The target was the YbjN domain-containing protein from Candidatus Phosphoribacter hodrii.

Target sequence: MGFFNNAKLEPTPELAPLTKERIKATLEASSWSYHVDSDGDIGSGWDHGVIWFFTYGNQAEILQVRGIWDGKLSPDDLPQALDVVNEWNCDRLFPKVYARINDEGQLRVISEHTLDYEHGLTDEQLNLHVNTGIATSCQLWERLNEAFPEAAAAAAAE

Starting binder sequence: MKSEEDKRNLRRLRRAIEEGDDEEIREVLEYFGLDPEVAAELARRFGITPEEFIDLKLRQRPN

Co-folded model of the target and the binder:
Amino acid sequence: MGFFNNAKLEPTPELAPLTKERIKATLEASSWSYHVDSDGDIGSGWDHGVIWFFTYGNQAEILQVRGIWDGKLSPDDLPQALDVVNEWNCDRLFPKVYARINDEGQLRVISEHTLDYEHGLTDEQLNLHVNTGIATSCQLWERLNEAFPEAAAAAAAE
Amino acid sequence: MKSEEDKRNLRRLRRAIEEGDDEEIREVLEYFGLDPEVAAELARRFGITPEEFIDLKLRQRPN
């Protein structure tokens, strides 16, 4: 049996509500480093960006894995950034990507992997959501570093 | 590489991939704290190799 053909016949895990405690447990099970800020938001730092694990909805039932690329672009870069972002969204299932000018006048590129768990989720679903958001955000950042090498170099020097 | 043990396990991985030794690949992923079933899904769905998945682990900044 090959590594990628290892299918298991196991009992169906129970659905349970999304909670921040389950998100932290999932990160710990994969040995991902994270911190909790003063607002209670779960974040982690990576070579080329930051990833946040937000919950939304009246029952905190929506999980969003949000990536923020470290590159700080000029508004003048907007046409190129939009081309890169649009191409990504056309060619990839995850993550959703967009470019936005922040309050400091910098053009930033943001990724989001967001799902609604109104009816709960298994630990397996949570594990996959978290790791997919991490891995695909990091893939995106490699592409952005290639598209904007000066911004990538400037961010690395900080 | 961060440590000599990490470097040794990366060599284990490269050898295991060359030999098609799926159990050894799984063991290396577990050494790095990564779920082999997730690694398989990432490879199948997104073409993210086990080596690339481990590289994410090694590039994560400390808190």

All structures and outcomes below were computed, and none was confirmed by experiment.

## Step 1: Asp22→Gly

Asp22→Gly appeared inconsequential for predicted binding. Neither residue made lasting contact with the target from this position in the binder's second helix. The starting design remained the parent.

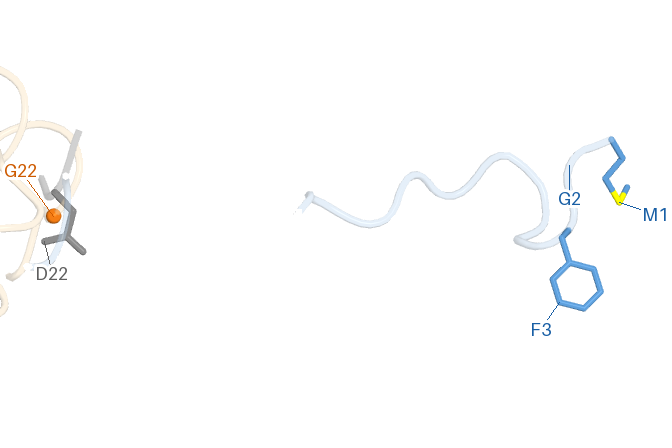
Asp22→Gly with target Met1, Gly2 and Phe3, showing the old side chain in gray, the new in orange and target residues in blue. These views use one predicted model apiece and draw its polar contacts as dashes; a bond that most other predictions lack is treated as absent in the text.

## Step 2: Leu56→Arg

After Leu56→Arg, the binder was predicted to hold the target more loosely than the parent did. Leu56, in the fourth helix, had rested against target Ala135 and Cys138. The variant could not be placed reliably, but a charged side chain probably suited this nonpolar patch poorly.

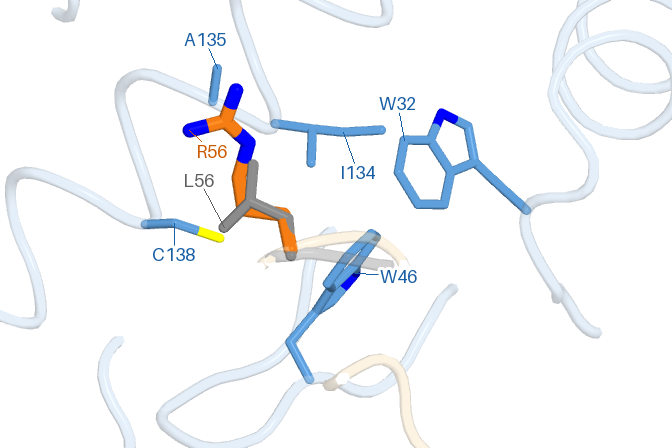
Leu56→Arg with target Trp32, Trp46, Ile134, Ala135 and Cys138.

## Step 3: Asp22→Tyr and Ile25→Trp

With Asp22→Tyr and Ile25→Trp, the binder's modelled hold loosened. Neither original residue had consistently touched the target, and the variant's position was uncertain. The bulky rings may have disturbed the binder's own packing.

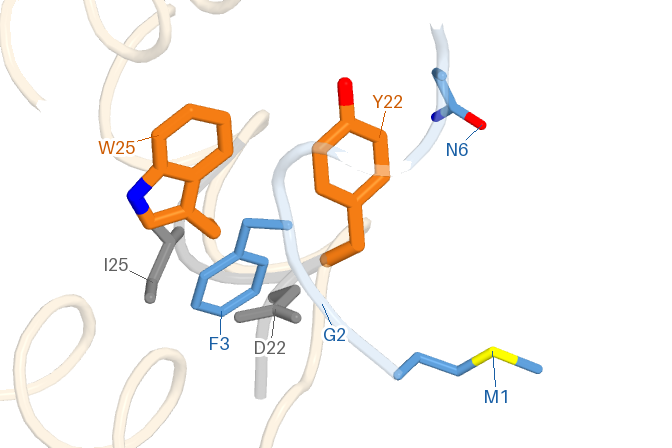
Asp22→Tyr and Ile25→Trp with target Met1, Gly2, Phe3 and Asn6.

## Step 4: Phe46→Asp

With Phe46→Asp, predicted binding improved greatly. Phe46, in the third helix, had lain against target Phe94, Thr132 and Thr136, whereas aspartate touched only Thr136. Binder Arg45 now met target Phe94 and hydrogen-bonded to Thr132, and binder Val38 reached target Leu128. Removing the ring may have let this helix settle better, outweighing contacts lost by binder Phe53, Lys57 and Arg61. This variant became the parent.

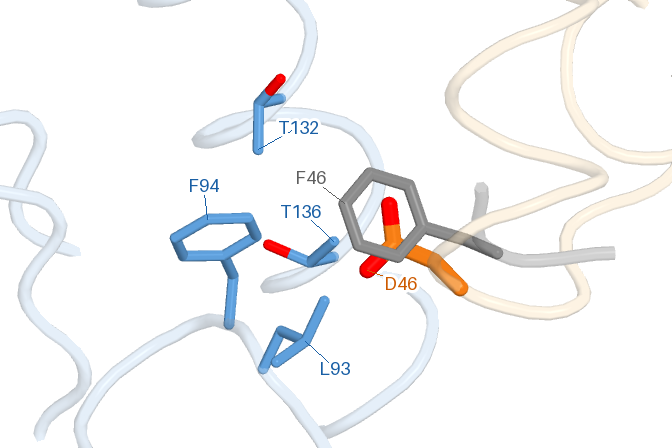
Phe46→Asp with target Leu93, Phe94, Thr132 and Thr136.

## Step 5: Arg45→Val and Leu56→Tyr

Arg45→Val with Leu56→Tyr appeared beneficial to predicted binding. Valine lost the hydrogen bond to target Thr132 and only grazed Leu93 and Phe94. Tyrosine kept leucine's contacts with target Ala135 and Cys138, exchanged Trp32 for Gln139, and made a hydrogen bond involving backbone with Trp46. Binder Phe53 also regained target Trp32, and binder Gln60 bonded to target Ser44. Neither replacement could be credited alone, and both were carried forward.

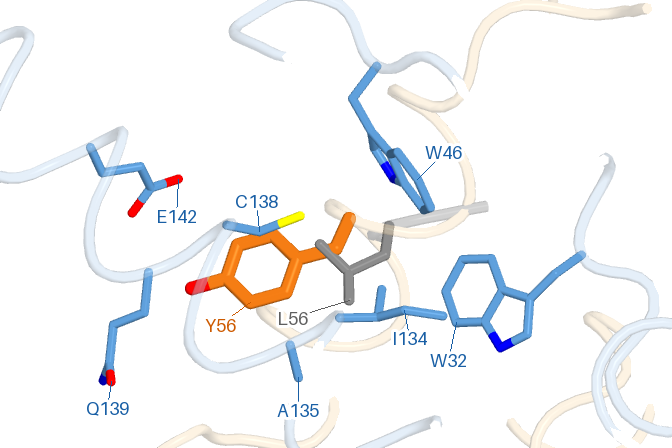
Leu56→Tyr with target Trp32, Trp46, Ala135, Cys138 and Gln139.

## Step 6: Tyr56→Met and Lys57→Asn

After Tyr56→Met and Lys57→Asn, the modelled binder held on far more loosely than the parent. Methionine nestled among target Trp32, Trp46, Ile134, Ala135 and Cys138 but lacked the hydrogen bond to Trp46. The shorter asparagine still touched target Trp32 but no longer bonded to the backbone of Ser30 and Ser31. Binder Asp46 also lost its backbone hydrogen bond with target Gln139. Extra nonpolar contact apparently could not offset these losses.

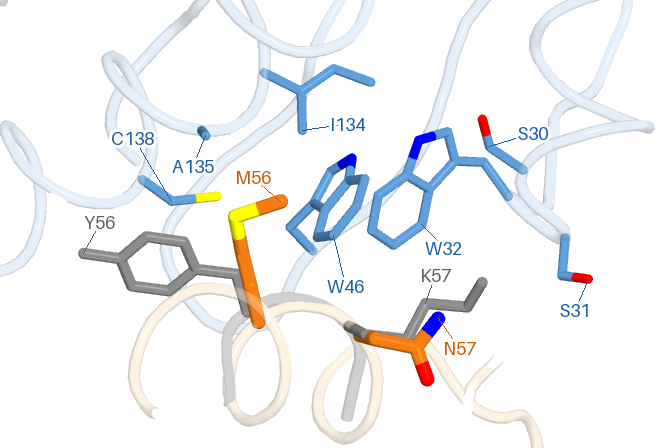
Tyr56→Met and Lys57→Asn with target Ser30, Ser31, Trp32, Trp46 and Ala135.

## Step 7: Val45→Lys and Arg59→Leu

With Val45→Lys and Arg59→Leu, the predicted hold loosened sharply, and no dependable pose emerged. Val45 had made little contact. Arg59 had paired backbones with target Asp47, hydrogen-bonded to His48 and formed a salt bridge with Glu142. Leucine cannot supply such polar side-chain interactions, a plausible cause, though lysine may have contributed.

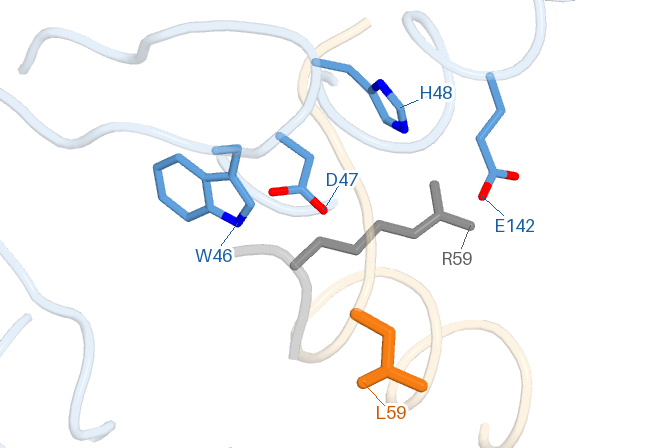
Arg59→Leu, with the variant laid onto the parent's pose, beside target Trp46, Asp47, His48 and Glu142.

## Step 8: Phe53→His and Arg61→Ser

Under Phe53→His and Arg61→Ser, computed binding suffered badly, and the binder's placement was uncertain. Phe53 had pressed against target Trp32, Asn131 and Ala135, a site that may disfavor the more polar histidine. Arg61, in the binder's tail, had bonded to the backbone of target Gly45 and Trp46. Either replacement could have been responsible.

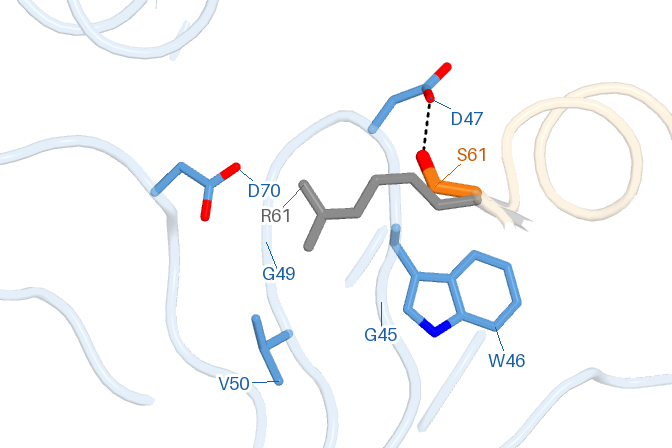
Arg61→Ser with target Gly45, Trp46, Asp47 and Asp70.

## Step 9: Arg61→Asn

Arg61→Asn appeared to make little difference to predicted binding. Asparagine preserved the hydrogen bonds to the backbone of target Gly45 and Trp46 and still leaned on Trp46. Arginine's length and charge therefore seemed dispensable on this target strand. The parent kept Arg61.

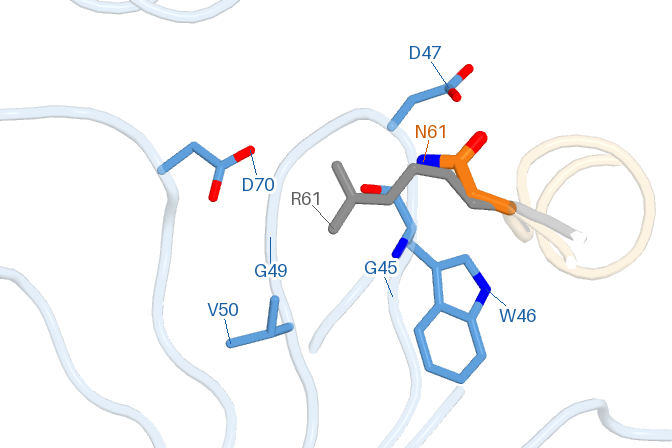
Arg61→Asn with target Gly45, Trp46, Asp47 and Asp70.

## Step 10: Asp35→Glu and Leu42→Ala

After Asp35→Glu and Leu42→Ala, the binder was expected to hold on much more loosely than the parent. Asp35, in a loop, had hydrogen-bonded to target Asn127, and Leu42 had covered target Thr132 and Ala135. A longer acid might miss that bond and alanine might leave a gap, but no trustworthy pose was available to show either.

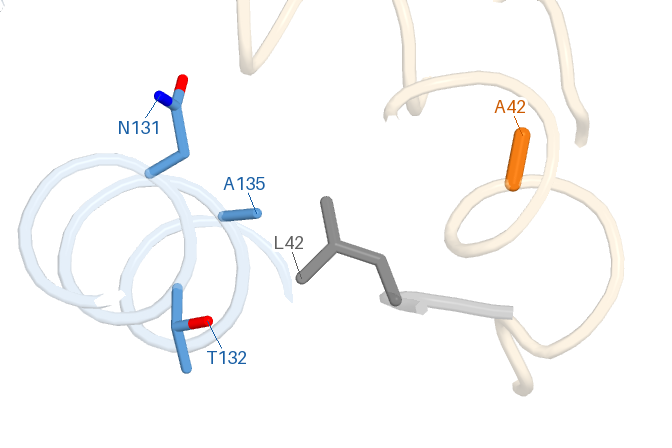
Leu42→Ala, with the variant laid onto the parent's pose, beside target Asn131, Thr132 and Ala135.

## Step 11: Gly47→Thr

With Gly47→Thr, the modelled hold loosened greatly, and the variant had no well-defined position. Gly47 had only brushed target Gln139, so contacts did not explain the loss. The binder's turn between its third and fourth helices may need backbone angles that glycine adopts easily and branched threonine resists.

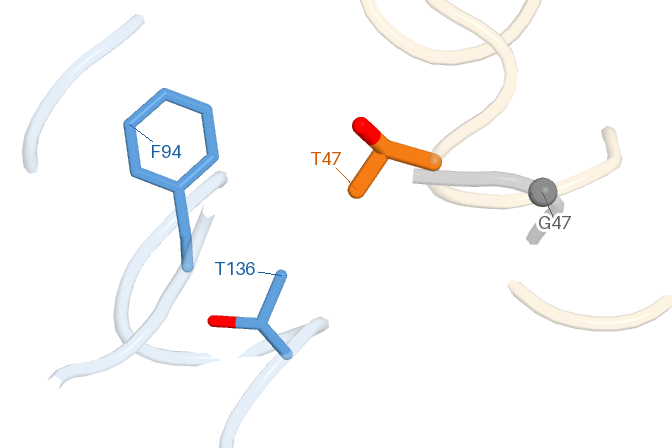
Gly47→Thr with target Phe94 and Thr136.

## Step 12: Glu41→Tyr

With Glu41→Tyr, predicted binding suffered. Both residues touched target Leu128 from the third helix, so the ring found no new partner. In the tail, binder Arg61 gained contact with target Asp47, while binder Gln60 and Asn63 lost their respective contacts with target Ser44 and Ser33. These distant shifts offered no clear explanation.

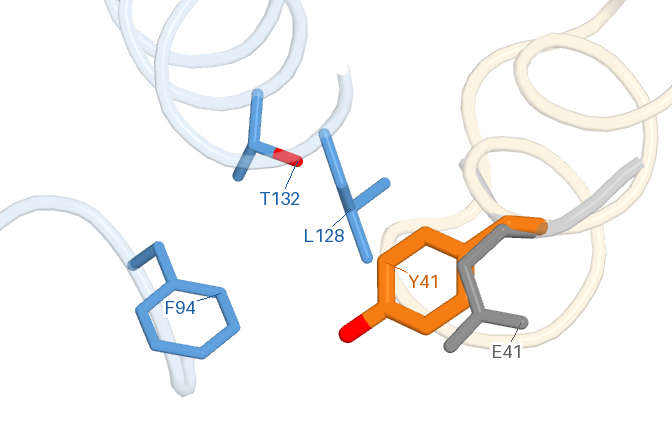
Glu41→Tyr with target Phe94, Leu128 and Thr132.

## Step 13: Ile48→Pro

Ile48→Pro appeared detrimental to predicted binding. Proline retained isoleucine's contacts with target Ala135 and Gln139 but not Thr136. Binder Asp46 also left target Thr136, and binder Tyr56 lost its hydrogen bond with target Trp46. The rigid ring may have reshaped the loop and shifted the helices on either side.

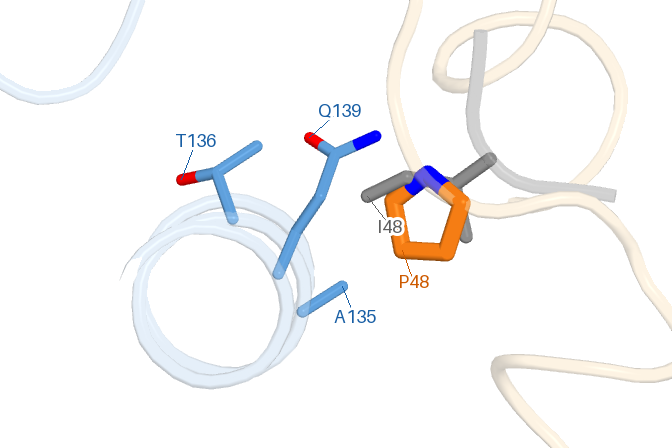
Ile48→Pro with target Ala135, Thr136 and Gln139.

## Step 14: Ile48→Leu and Tyr56→Leu

After Ile48→Leu and Tyr56→Leu, the computed hold was far looser than the parent's, with no reliable pose. Both original residues had contacted target Ala135 and Gln139. Leu56 had been workable in earlier parents, so the loss may have reflected the changed branching at binder position 48, or the combination.

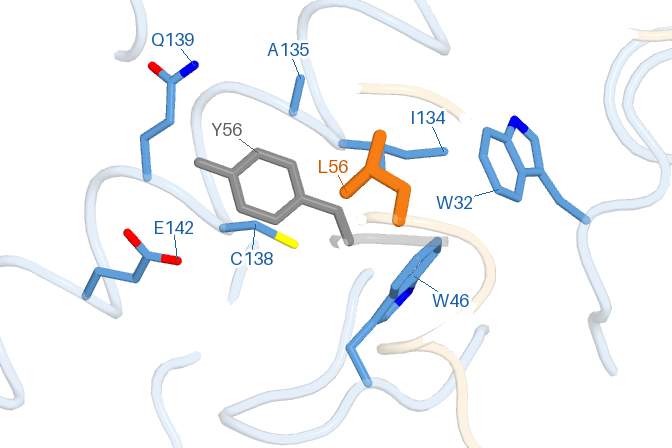
Tyr56→Leu with target Trp46, Ala135, Cys138 and Gln139.

## Step 15: Ala43→Gly and Val45→Arg

With Ala43→Gly and Val45→Arg, the predicted hold tightened. Binder position 43 made no lasting target contact before or after. Where valine had scarcely reached, arginine lay along target Leu93, Phe94 and Thr132 and restored the hydrogen bond to Thr132, although binder Leu42 lost touch with that threonine. Arginine's long stem and polar tip offered a likely explanation, but glycine's share was not separated. This pair became the parent.

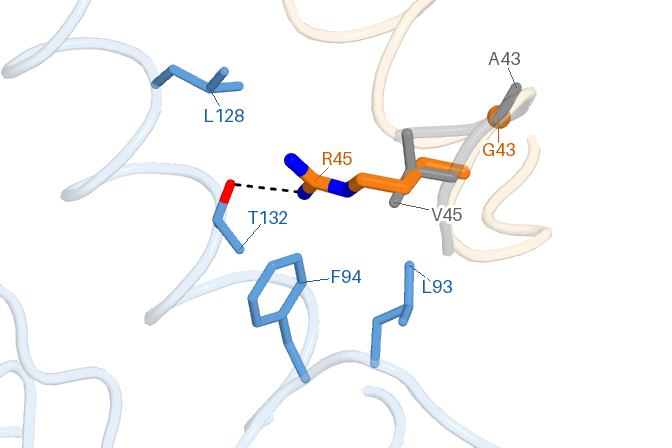
Ala43→Gly and Val45→Arg with target Leu93, Phe94, Leu128 and Thr132.

## Step 16: Ser3→Thr and Glu51→Asp

Under Ser3→Thr and Glu51→Asp, modelled binding suffered. Neither position engaged the target, so any effect was presumably indirect. Binder Arg59 gained a salt bridge with target Glu142, while binder Tyr56 and Gln60 lost their respective hydrogen bonds with target Trp46 and Ser44.

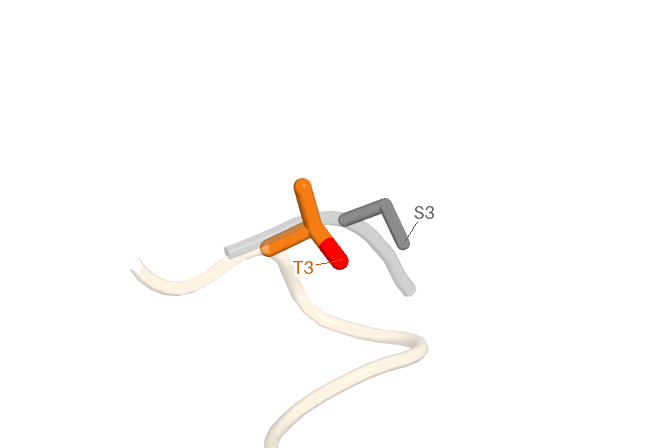
Ser3→Thr, with the old binder laid onto the new pose and no target residue near enough to draw.

## Step 17: Lys2→Ala and Glu51→Asp

Lys2→Ala with Glu51→Asp appeared detrimental to predicted binding. Both sites stayed clear of the target, and contacts did not account for the result. Asp51 was shared with the previous step and may have weakened the binder's fourth helix, as aspartate favors helices less than glutamate, but it was never tried alone.

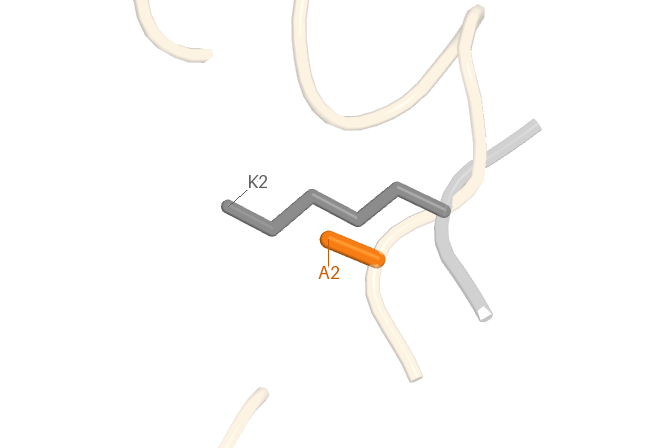
Lys2→Ala, with no target residue near enough to draw.

## Step 18: Asp35→Leu and Tyr56→Met

After Asp35→Leu and Tyr56→Met, the binder was predicted to hold on far more loosely than the parent. Leucine touched target Asn127 but could not replace aspartate's hydrogen bond. Methionine kept target Ala135 and Cys138 while losing Gln139 and the bond with Trp46. As in step 6, polar interactions disappeared at both replaced positions, leaving the individual costs unresolved.

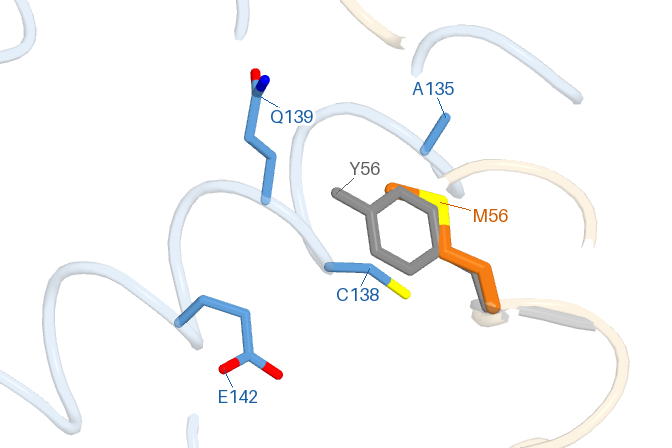
Tyr56→Met with target Ala135, Cys138, Gln139 and Glu142.

## The resulting design

The design from step 15 was the best overall, with predicted binding far better than the start and a confidently modelled interface. Its net replacements were Ala43→Gly, Phe46→Asp and Leu56→Tyr.

Final binder sequence: MKSEEDKRNLRRLRRAIEEGDDEEIREVLEYFGLDPEVAAELGRRDGITPEEFIDYKLRQRPN

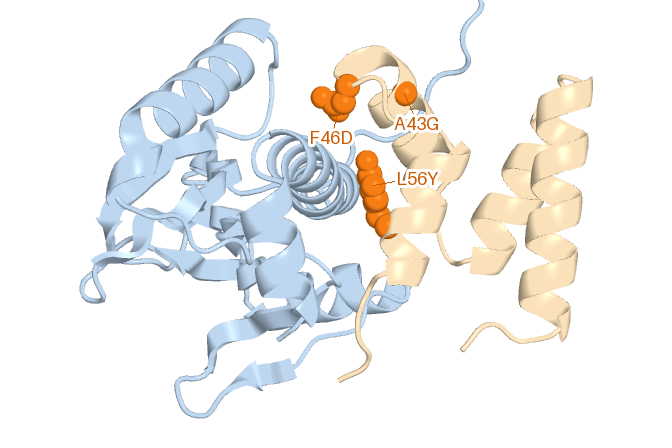
The final complex, with the target pale blue, the binder pale orange and side chains that differ from the start as orange spheres.

## What the predictions favored

The predictions favored nonpolar cover for the target helix around Ala135, supplied by binder Leu42, Ile48, Phe53 and Tyr56, with Phe53 also meeting target Trp32. Tyrosine at binder position 56 combined that cover with a hydrogen bond to target Trp46. Near target Phe94, Thr132 and Thr136, the preferred binder arrangement was a long Arg45 beside a small Asp46, and Phe46→Asp was the only gain traced to a single replacement.

Polar binder residues surrounded this center: Asp35 at target Asn127, Lys57 at the backbone of target Ser30 and Ser31, and Arg59 at target Asp47 and His48. Support for these came from paired replacements, so it was indirect. In the tail, binder Gln60 bonded to target Ser33 and Ser44, and position 61 accepted arginine or asparagine against the target strand.

The binder replacements to avoid, judged singly, were Phe at 46, Arg at 56, Thr at 47, Pro at 48 and Tyr at 41. Pairs containing Met56 or Asp51 were also disfavored, as were those that gave up the polar side chains around the center.